# Side-chain requirements of a nanobody against a Paenibacillus 2-haloalkanoic acid dehalogenase

A helix-borne glutamate, ringed by hydrogen-bonding groups from the binder, is the most distinctive residue of the site examined here on 2-haloalkanoic acid dehalogenase from Paenibacillus. The binder is a nanobody (VHH) of 112 residues. All structures are computed, and every outcome comes from comparing predicted interfaces, not from measurement.

Target sequence: MLIDQAKEVVTVLRKKYKTGLITNGKTNIQYGKIDQIGMRNDFDIIIVSEEAGVKKPDPSIFEMACTALDVRSEECIYIGDHPMNDIEGAFRAGMETIWMQANQPWQDGLTAKPLHTIDQLSKLKELL

Starting nanobody: EVQLVESGGGLVQAGGSLRLSCVASGITISKNLMAWYRQPPGNERDWVATIFGDMLNYADSVKGRFTVSRDNAKNTLYLQMNSLEPEDTATYYCWDNTSQIWGQGTLVTVSS

Modelled complex:
Amino acid sequence: MLIDQAKEVVTVLRKKYKTGLITNGKTNIQYGKIDQIGMRNDFDIIIVSEEAGVKKPDPSIFEMACTALDVRSEECIYIGDHPMNDIEGAFRAGMETIWMQANQPWQDGLTAKPLHTIDQLSKLKELL
Amino acid sequence: EVQLVESGGGLVQAGGSLRLSCVASGITISKNLMAWYRQPPGNERDWVATIFGDMLNYADSVKGRFTVSRDNAKNTLYLQMNSLEPEDTATYYCWDNTSQIWGQGTLVTVSS
Repeated sequence: MLIDQAKEVVTVLRKKYKTGLITNGKTNIQYGKIDQIGMRNDFDIIIVSEEAGVKKPDPSIFEMACTALDVRSEECIYIGDHPMNDIEGAFRAGMETIWMQANQPWQDGLTAKPLHTIDQLSKLKELL
Repeated sequence: EVQLVESGGGLVQAGGSLRLSCVASGITISKNLMAWYRQPPGNERDWVATIFGDMLNYADSVKGRFTVSRDNAKNTLYLQMNSLEPEDTATYYCWDNTSQIWGQGTLVTVSS
């Protein structure tokens, strides 16, 4: 269900956008998860923090993704559920953001202003 | 066919130096995110170092002793290992993010 929704959303968005995935974790574990859901080939770039040697929210990892996609950070929208690692991190790197509300509460002191806050991925097809 | 072939491993005494090579074929690596990993005997594969363009990152355990570099003319990634310790004993692997492949590995044994 959620896996099917994510793949369908990415498939639709790839018709209009370059797509990337940034994930914190160990290379073998994260690529294993990506392979289990069958999405290894659905992104133009995948960056795992271990292989990068730097992790979210450090702006360097977002900049690596932009360089790999040959885009400027100002041209990018980052979607994530973690207020600090995803949203504040991407915002500090110069991207626009969409916060996917899940089980992570918004944290005090963050400066990011997401363009949208959503509770299901399918909303991206309407917003983008 | 894209291939990564590691070489340069061997037996070396503690305190010594060794340079590993990873020759890429079927792909140009000049700006790729590439990494060295190592797998100590009986253990999981651990990250060692990454190069992406001019960015270089190292695991804390190897900082100051290991240097990753790239020779674009030879399409080859290097790992210079200095001040080797017995704990550096492992099979060393090259990873290329663009092609999503590993090399076959080269064994480094550091004796006391």

Numbering is sequential along each chain and follows no antibody scheme. The glutamate is target Glu51, which hydrogen-bonds to binder Trp95 and Asn97 in CDR3 and, through its backbone, to binder Thr50 in CDR2. Binder Leu33 in CDR1 lies against it. Nearby, binder Phe52 covers target Met64, Thr67 and Ala68, while the nanobody framework contributes Tyr37 at target Thr27 and Trp47 at target Glu50 and Gly53. Each step mutates the reference, meaning the best nanobody so far, which is initially the starting design.

1. For Phe52→Trp, the predicted binding verdict is strongly unfavorable. In the reference, this CDR2 phenylalanine rests on the largely nonpolar helical surface of target Met64, Thr67 and Ala68. The variant has no reliable pose, so its contacts cannot be assigned. Tryptophan remains aromatic but is larger, and the surface may leave too little room for its fused rings.

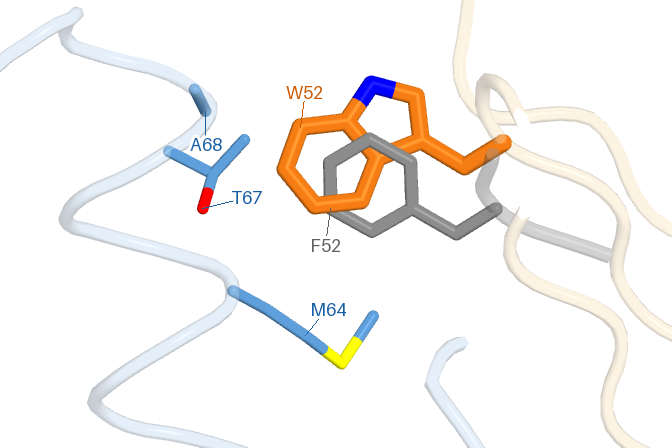
Phe52→Trp, with the old side chain in gray, the new one in orange, and target Met64, Thr67 and Ala68 in blue. Only one of the repeated predictions is pictured each time, with dashes for its possible hydrogen bonds; some don't hold up in repeat predictions, and the text doesn't count them.

2. In the Leu33→Thr + Thr50→Ser + Asn57→Ala + Asn97→Leu variant, the modelled bond with the target is far weaker than in the reference. All four original residues touch target Glu51 or Ala52, and binder Asn97 also hydrogen-bonds to target Tyr31 and the Ile46 backbone. The variant's placement is uncertain. Reduced packing and lost polar groups are both plausible causes, but this step isolates neither.

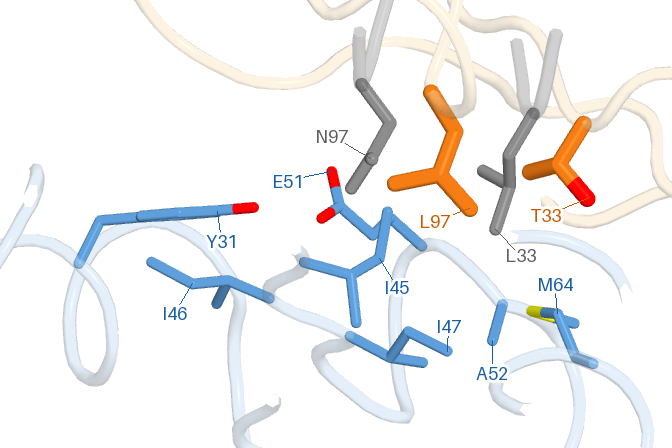
Asn97→Leu and Leu33→Thr near target Tyr31, Ile46, Glu51 and Ala52.

3. As a variant of the reference, Leu33→Gln is predicted to be a much weaker binder. The CDR1 leucine lies against target Glu51 and Ala52, whereas glutamine yields no dependable complex. An amide in this position probably gives up water without finding compensating hydrogen bonds, even though a charged target residue is adjacent.

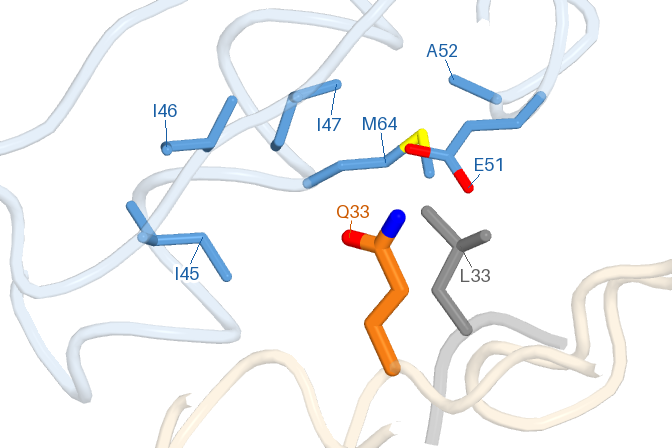
Leu33→Gln near target Ile47, Glu51, Ala52 and Met64.

4. For Leu33→Met, the computed verdict on binding is neutral, and the reference is unchanged. Methionine keeps the contacts with target Glu51 and Ala52 and extends to target Met64, while binder Thr50 stops packing against Glu51. A flexible nonpolar chain is thus tolerated in this setting, with the gain and the loss perhaps cancelling.

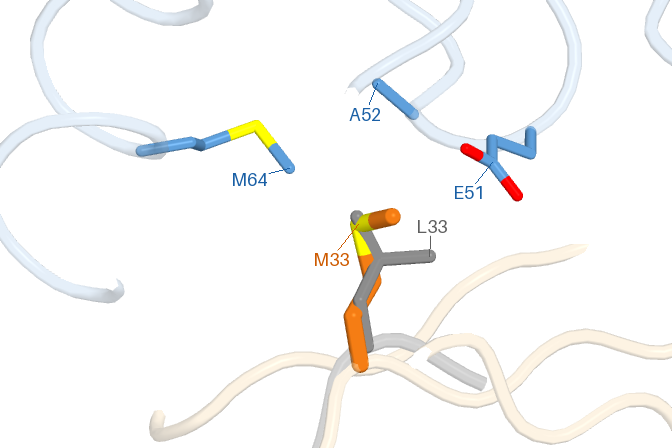
Leu33→Met with target Glu51, Ala52 and Met64.

5. In the Leu33→His variant, association with the target is expected to be far weaker than in the reference. Leucine's packing on target Glu51 and Ala52 gives way to a poorly defined arrangement. Histidine is more polar and more rigid than leucine or methionine, and either property could spoil the fit.

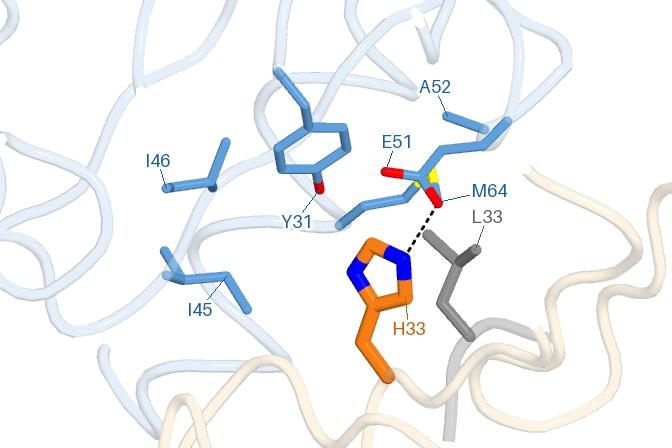
Leu33→His among target Tyr31, Glu51, Ala52 and Met64.

6. Relative to the reference, Thr50→Arg is a far weaker binder in the prediction. The short CDR2 threonine hydrogen-bonds to the backbone of target Glu51 and sits against Glu51 and Ala52. Arginine might seem a natural partner for the glutamate, but no credible pose emerges. Its length is probably excessive where the two proteins approach so closely.

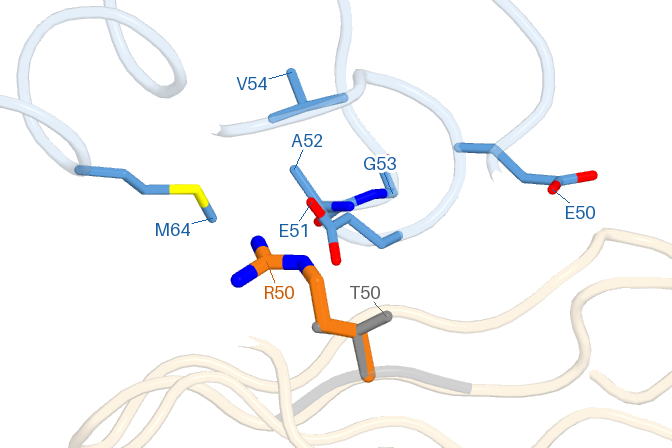
Thr50→Arg, laid onto the reference pose, with target Glu50, Glu51, Ala52 and Gly53.

7. With Asn97→Asp, the predicted binding verdict is sharply unfavorable. The CDR3 asparagine hydrogen-bonds to target Tyr31, Glu51 and the backbone of Ile46, and the variant cannot be placed with confidence. Aspartate has nearly the same shape, but its charged side chain cannot donate hydrogen bonds. Loss of the donor and repulsion from Glu51 are the likely costs.

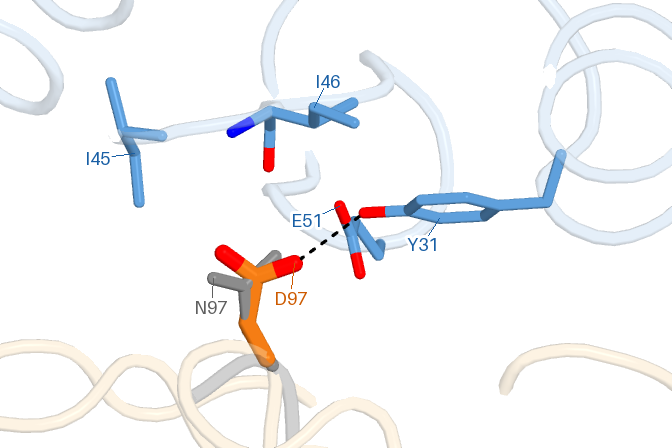
Asn97→Asp with target Tyr31, Ile45, Ile46 and Glu51.

8. In the Ala35→Lys variant, the computed bond with the target is much weaker than in the reference. This alanine at the end of CDR1 makes no persistent target contact, and the lysine variant has no settled pose, so contacts do not explain the result. A long charged chain may simply crowd the neighboring interface residues.

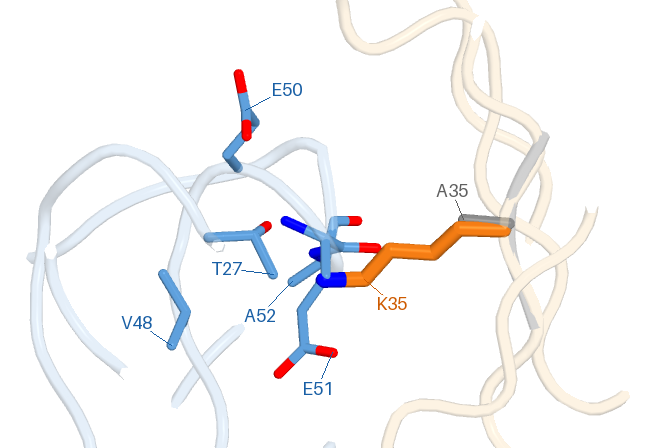
Ala35→Lys, superimposed on the reference pose, near target Thr27, Val48, Glu50 and Glu51.

9. As a variant of the reference, Phe52→Tyr is predicted to bind more weakly, though the loss is smaller than with tryptophan. Phenylalanine's seat on target Met64, Thr67 and Ala68 is replaced by an uncertain placement. Tyrosine adds only a hydroxyl, which suggests that extra length or polarity at the ring tip suits this patch poorly.

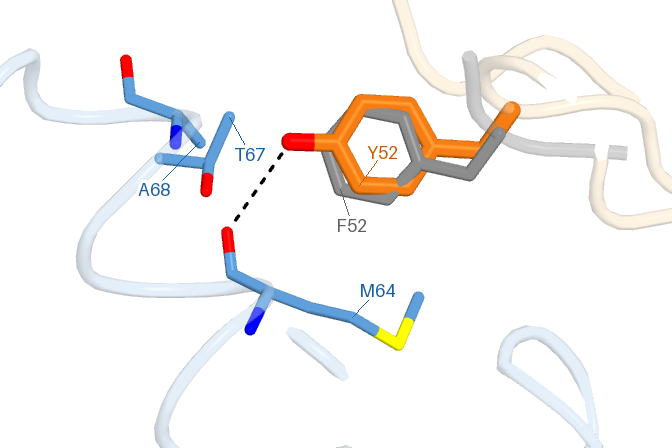
Phe52→Tyr beside target Met64, Thr67 and Ala68.

10. For Phe52→His + Asn57→Phe + Trp95→Lys + Gln100→Met, the modelled binding verdict is heavily unfavorable. In the reference, binder Phe52 covers the helix bearing target Met64, and binder Asn57 hydrogen-bonds to the target Ala52 backbone. Binder Trp95 bonds to target Glu51, and binder Gln100 to target Tyr31 and Arg40. No trustworthy complex results, and with so much of the interface altered, the loss cannot be apportioned.

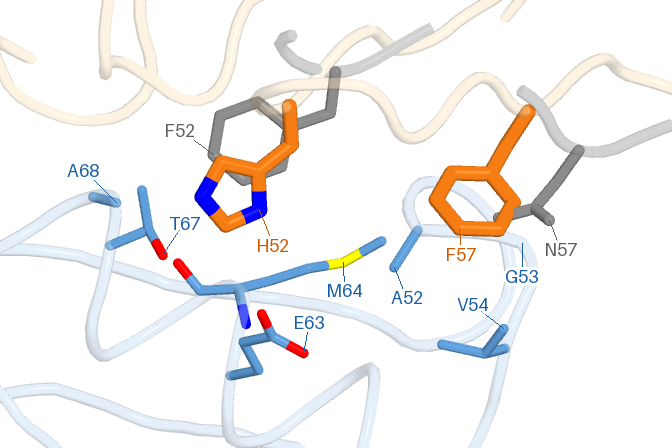
Asn57→Phe and Phe52→His with target Ala52, Gly53, Met64, Thr67 and Ala68.

11. In the Leu33→Ala variant, predicted binding is far weaker than in the reference. Leucine reaches target Glu51 and Ala52, while the shortened variant lacks a well-defined pose. Alanine introduces no polar group, so nonpolar character alone appears insufficient, and the side chain probably also has to fill the space.

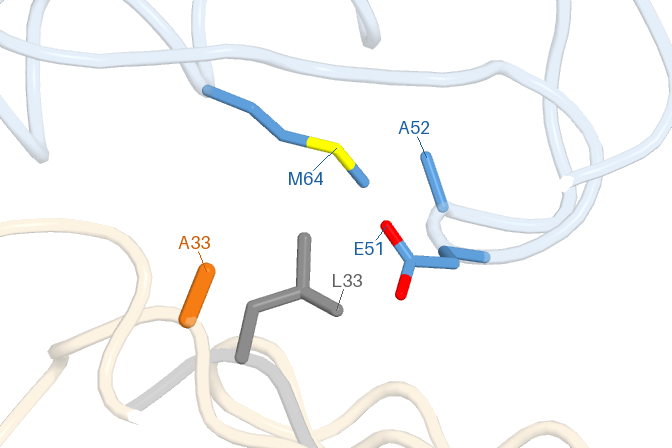
Leu33→Ala with target Glu51, Ala52 and Met64.

12. Compared with the reference, Thr98→Gln is predicted to be a stronger binder, and it becomes the new reference. Neither residue at this CDR3 position touches the target steadily, and binder Thr50 loses its packing on target Glu51. The contacts therefore leave the gain unexplained, although replacing a β-branched residue could alter the loop's preferred shape.

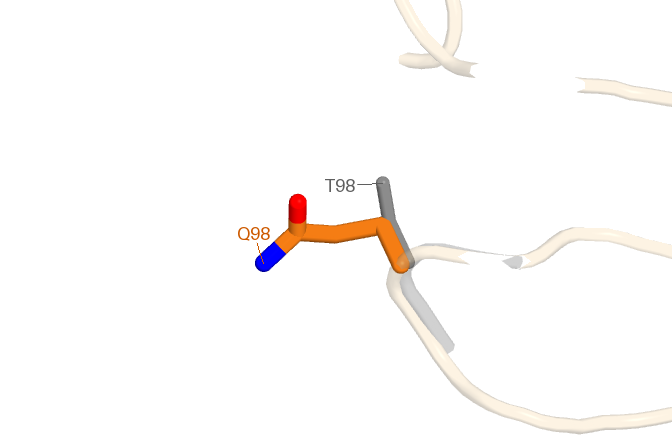
Thr98→Gln, with no target residue close enough to be drawn.

13. For Asn97→Leu, the computed binding verdict is strongly unfavorable. Leucine is similar in size to asparagine, but its side chain cannot reproduce the hydrogen bonds to target Tyr31, Glu51 and the Ile46 backbone, and the variant is not reliably docked. Together with step 7, this suggests that the site needs a neutral polar group able to donate hydrogen bonds.

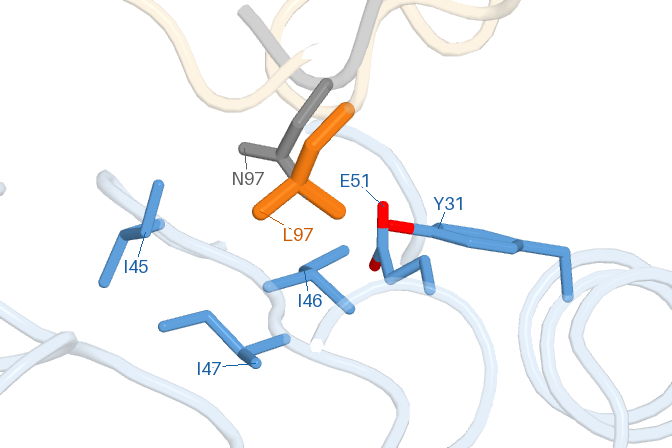
Asn97→Leu, laid onto the reference pose, with target Tyr31, Ile46 and Glu51.

14. In the Gly53→Lys variant, the modelled bond with the target is stronger than in the reference, and the mutation is carried forward alongside Gln98. The binder's CDR2 glycine has no lasting target contact, whereas lysine leans on target Thr67. Elsewhere, binder Tyr37 ceases to pack on target Thr27. No salt bridge appears, so the benefit may come from wider coverage of the helix.

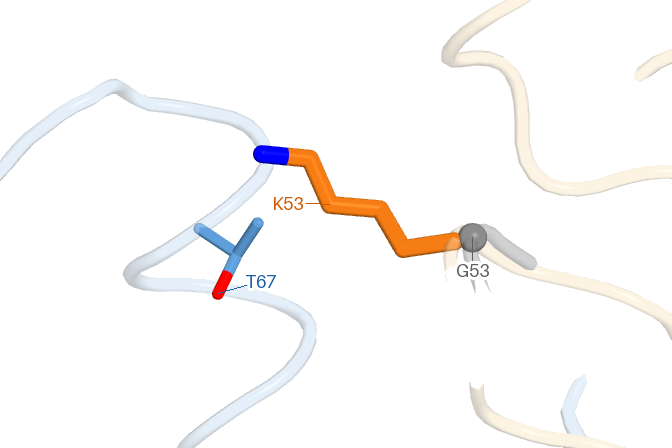
Binder Gly53→Lys beside target Thr67.

15. As a variant of the reference, Leu33→Phe + Phe52→Tyr + Lys53→Ser + Asn97→Gly is expected to be a far weaker binder. The mutations replace residues that pack on target Ala52, Met64, Thr67 and Ala68, and remove the amide that bonds to target Tyr31, Ile46 and Glu51. The resulting pose is doubtful. Earlier steps cast suspicion on binder Tyr52 and the loss of Asn97, but the individual effects are not separable here.

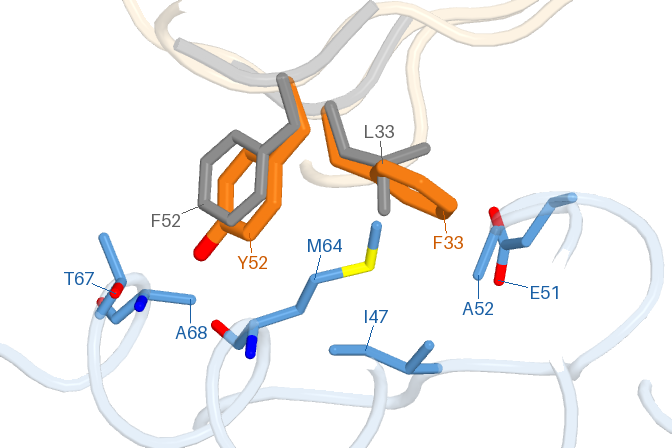
Phe52→Tyr and Leu33→Phe, superimposed on the reference pose, with target Ile47, Glu51, Ala52, Met64 and Thr67.

16. For Leu33→Met, now in the presence of binder Lys53 and Gln98, the predicted binding verdict is unfavorable. Leucine in this reference touches only target Ala52. Methionine also reaches target Ile47, Glu51 and Met64, and binder Tyr37 regains its packing on target Thr27. These broader contacts do not account for the decline, and the contrast with step 4 suggests that methionine's effect depends on the surrounding sequence.

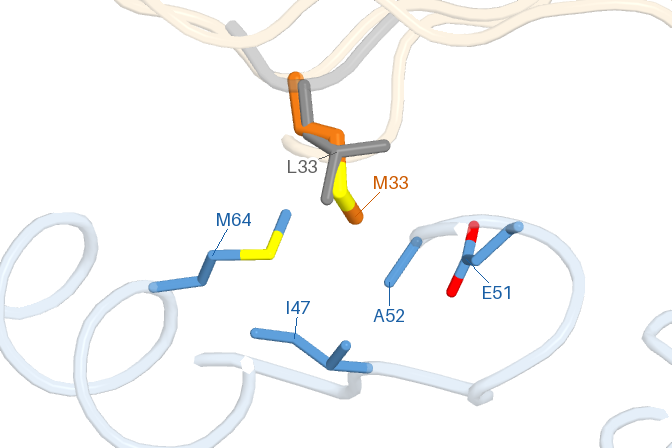
Leu33→Met with target Ile47, Glu51, Ala52 and Met64.

17. In the Lys31→Arg + Leu33→Met + Phe52→Leu + Ser99→Asn variant, computed binding is stronger than in the reference, and all four mutations are retained. Binder Arg31 forms a salt bridge with target Asp70, where lysine has no steady partner. Binder Met33 spreads over target Ile47, Glu51, Ala52 and Met64, binder Leu52 keeps phenylalanine's contacts, and position 99 remains without a stable contact. Binder Ala35 and Tyr37 gain, respectively, packing and a hydrogen bond with target Glu51, and Tyr37 again packs on target Thr27. Packing is lost between binder Thr50 and target Ala52, and between binder Trp95 and target Tyr31. The salt bridge may help, or the smaller Leu52 may make room for Met33, but neither explanation is tested alone.

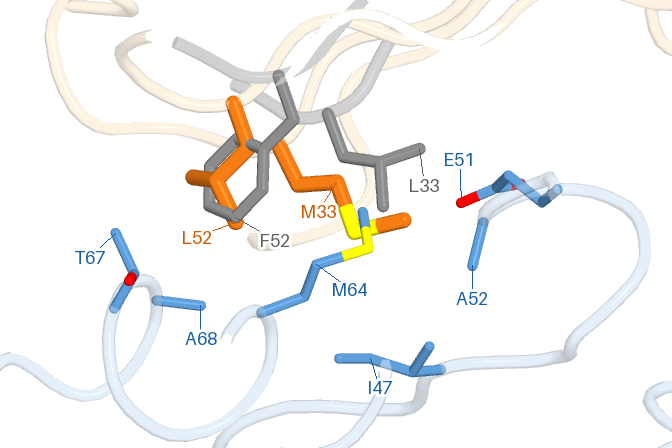
Leu33→Met and Phe52→Leu with target Ile47, Glu51, Ala52, Met64, Thr67 and Ala68.

18. Relative to the reference, Gln98→Leu is a much weaker binder in the prediction. Unlike in step 12, the glutamine now rests on target Ile45 and hydrogen-bonds to the backbone of target Ala68. Leucine only grazes target Asp44 and Ile45. Binder Ala35 and Tyr37 also lose packing on target Glu51, as does binder Leu52 on target Ala68, suggesting that the amide helps seat the wider interface.

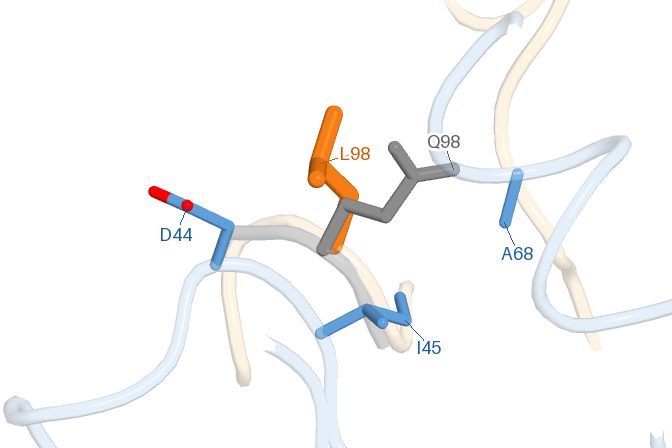
Gln98→Leu with target Asp44, Ile45 and Ala68.

19. With Gln98→Val, the modelled binding verdict is unfavorable, though less so than with leucine. Valine forfeits the hydrogen bond to the target Ala68 backbone and makes only marginal contact with target Ile45, while binder Ala35 loses its packing on target Glu51. Both nonpolar replacements point to the value of the amide, and valine may cost less because it disturbs less of the other packing.

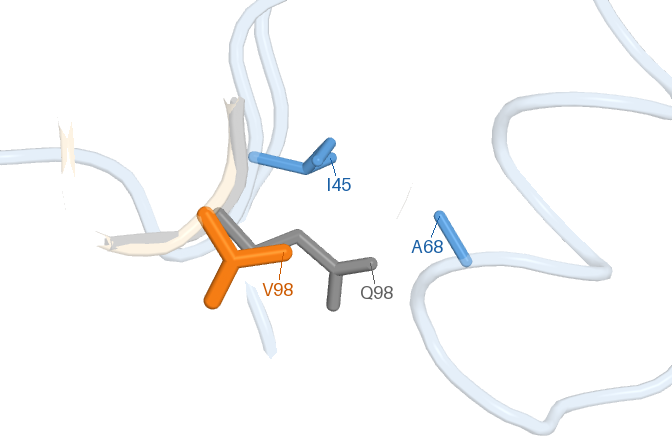
Gln98→Val with target Ile45 and Ala68.

The best design overall is that of step 17, which carries Lys31→Arg + Leu33→Met + Phe52→Leu + Gly53→Lys + Thr98→Gln + Ser99→Asn. It is predicted to bind far better than the starting nanobody, and its interface is modelled with confidence.

Final nanobody: EVQLVESGGGLVQAGGSLRLSCVASGITISRNMMAWYRQPPGNERDWVATILKDMLNYADSVKGRFTVSRDNAKNTLYLQMNSLEPEDTATYYCWDNQNQIWGQGTLVTVSS

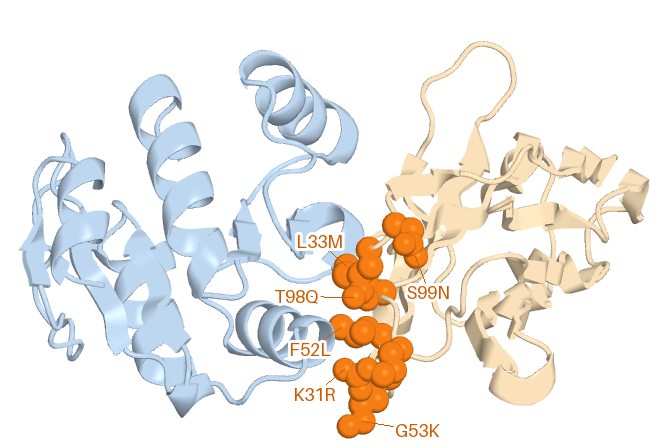
The final complex, with the target in pale blue, the binder in pale orange, and the side chains that differ from the start as orange spheres.

The predictions favor a binder that surrounds target Glu51 with uncharged hydrogen-bond donors and close packing. Binder Asn97 is the best-supported donor, joined in the final model by Trp95 and Tyr37. Binder position 33 calls for a substantial, nonaromatic, nonpolar chain, either leucine or, depending on its neighbors, methionine. Binder Trp47, Thr50 and Asn57 hold the target backbone at Glu51 and Ala52, and binder Gln100 bonds to target Tyr31 and Arg40, although of these only Thr50 is mutated alone.

On the helix bearing target Met64, Thr67 and Ala68, the favored cover is phenylalanine at binder position 52, or leucine within the final combination, with lysine at position 53. Glutamine is preferred at binder position 98, where it can reach the target Ala68 backbone. Binder Arg31 supplies a salt bridge to target Asp70, though its separate value is unknown.

The predictions disfavor polar or very small residues at binder position 33, aromatics larger than phenylalanine at 52, acidic or nonpolar replacements at 97, and branched nonpolar chains at 98. They also argue against long cationic side chains at binder positions 35 and 50, where the small native residues fare much better despite the nearby glutamate.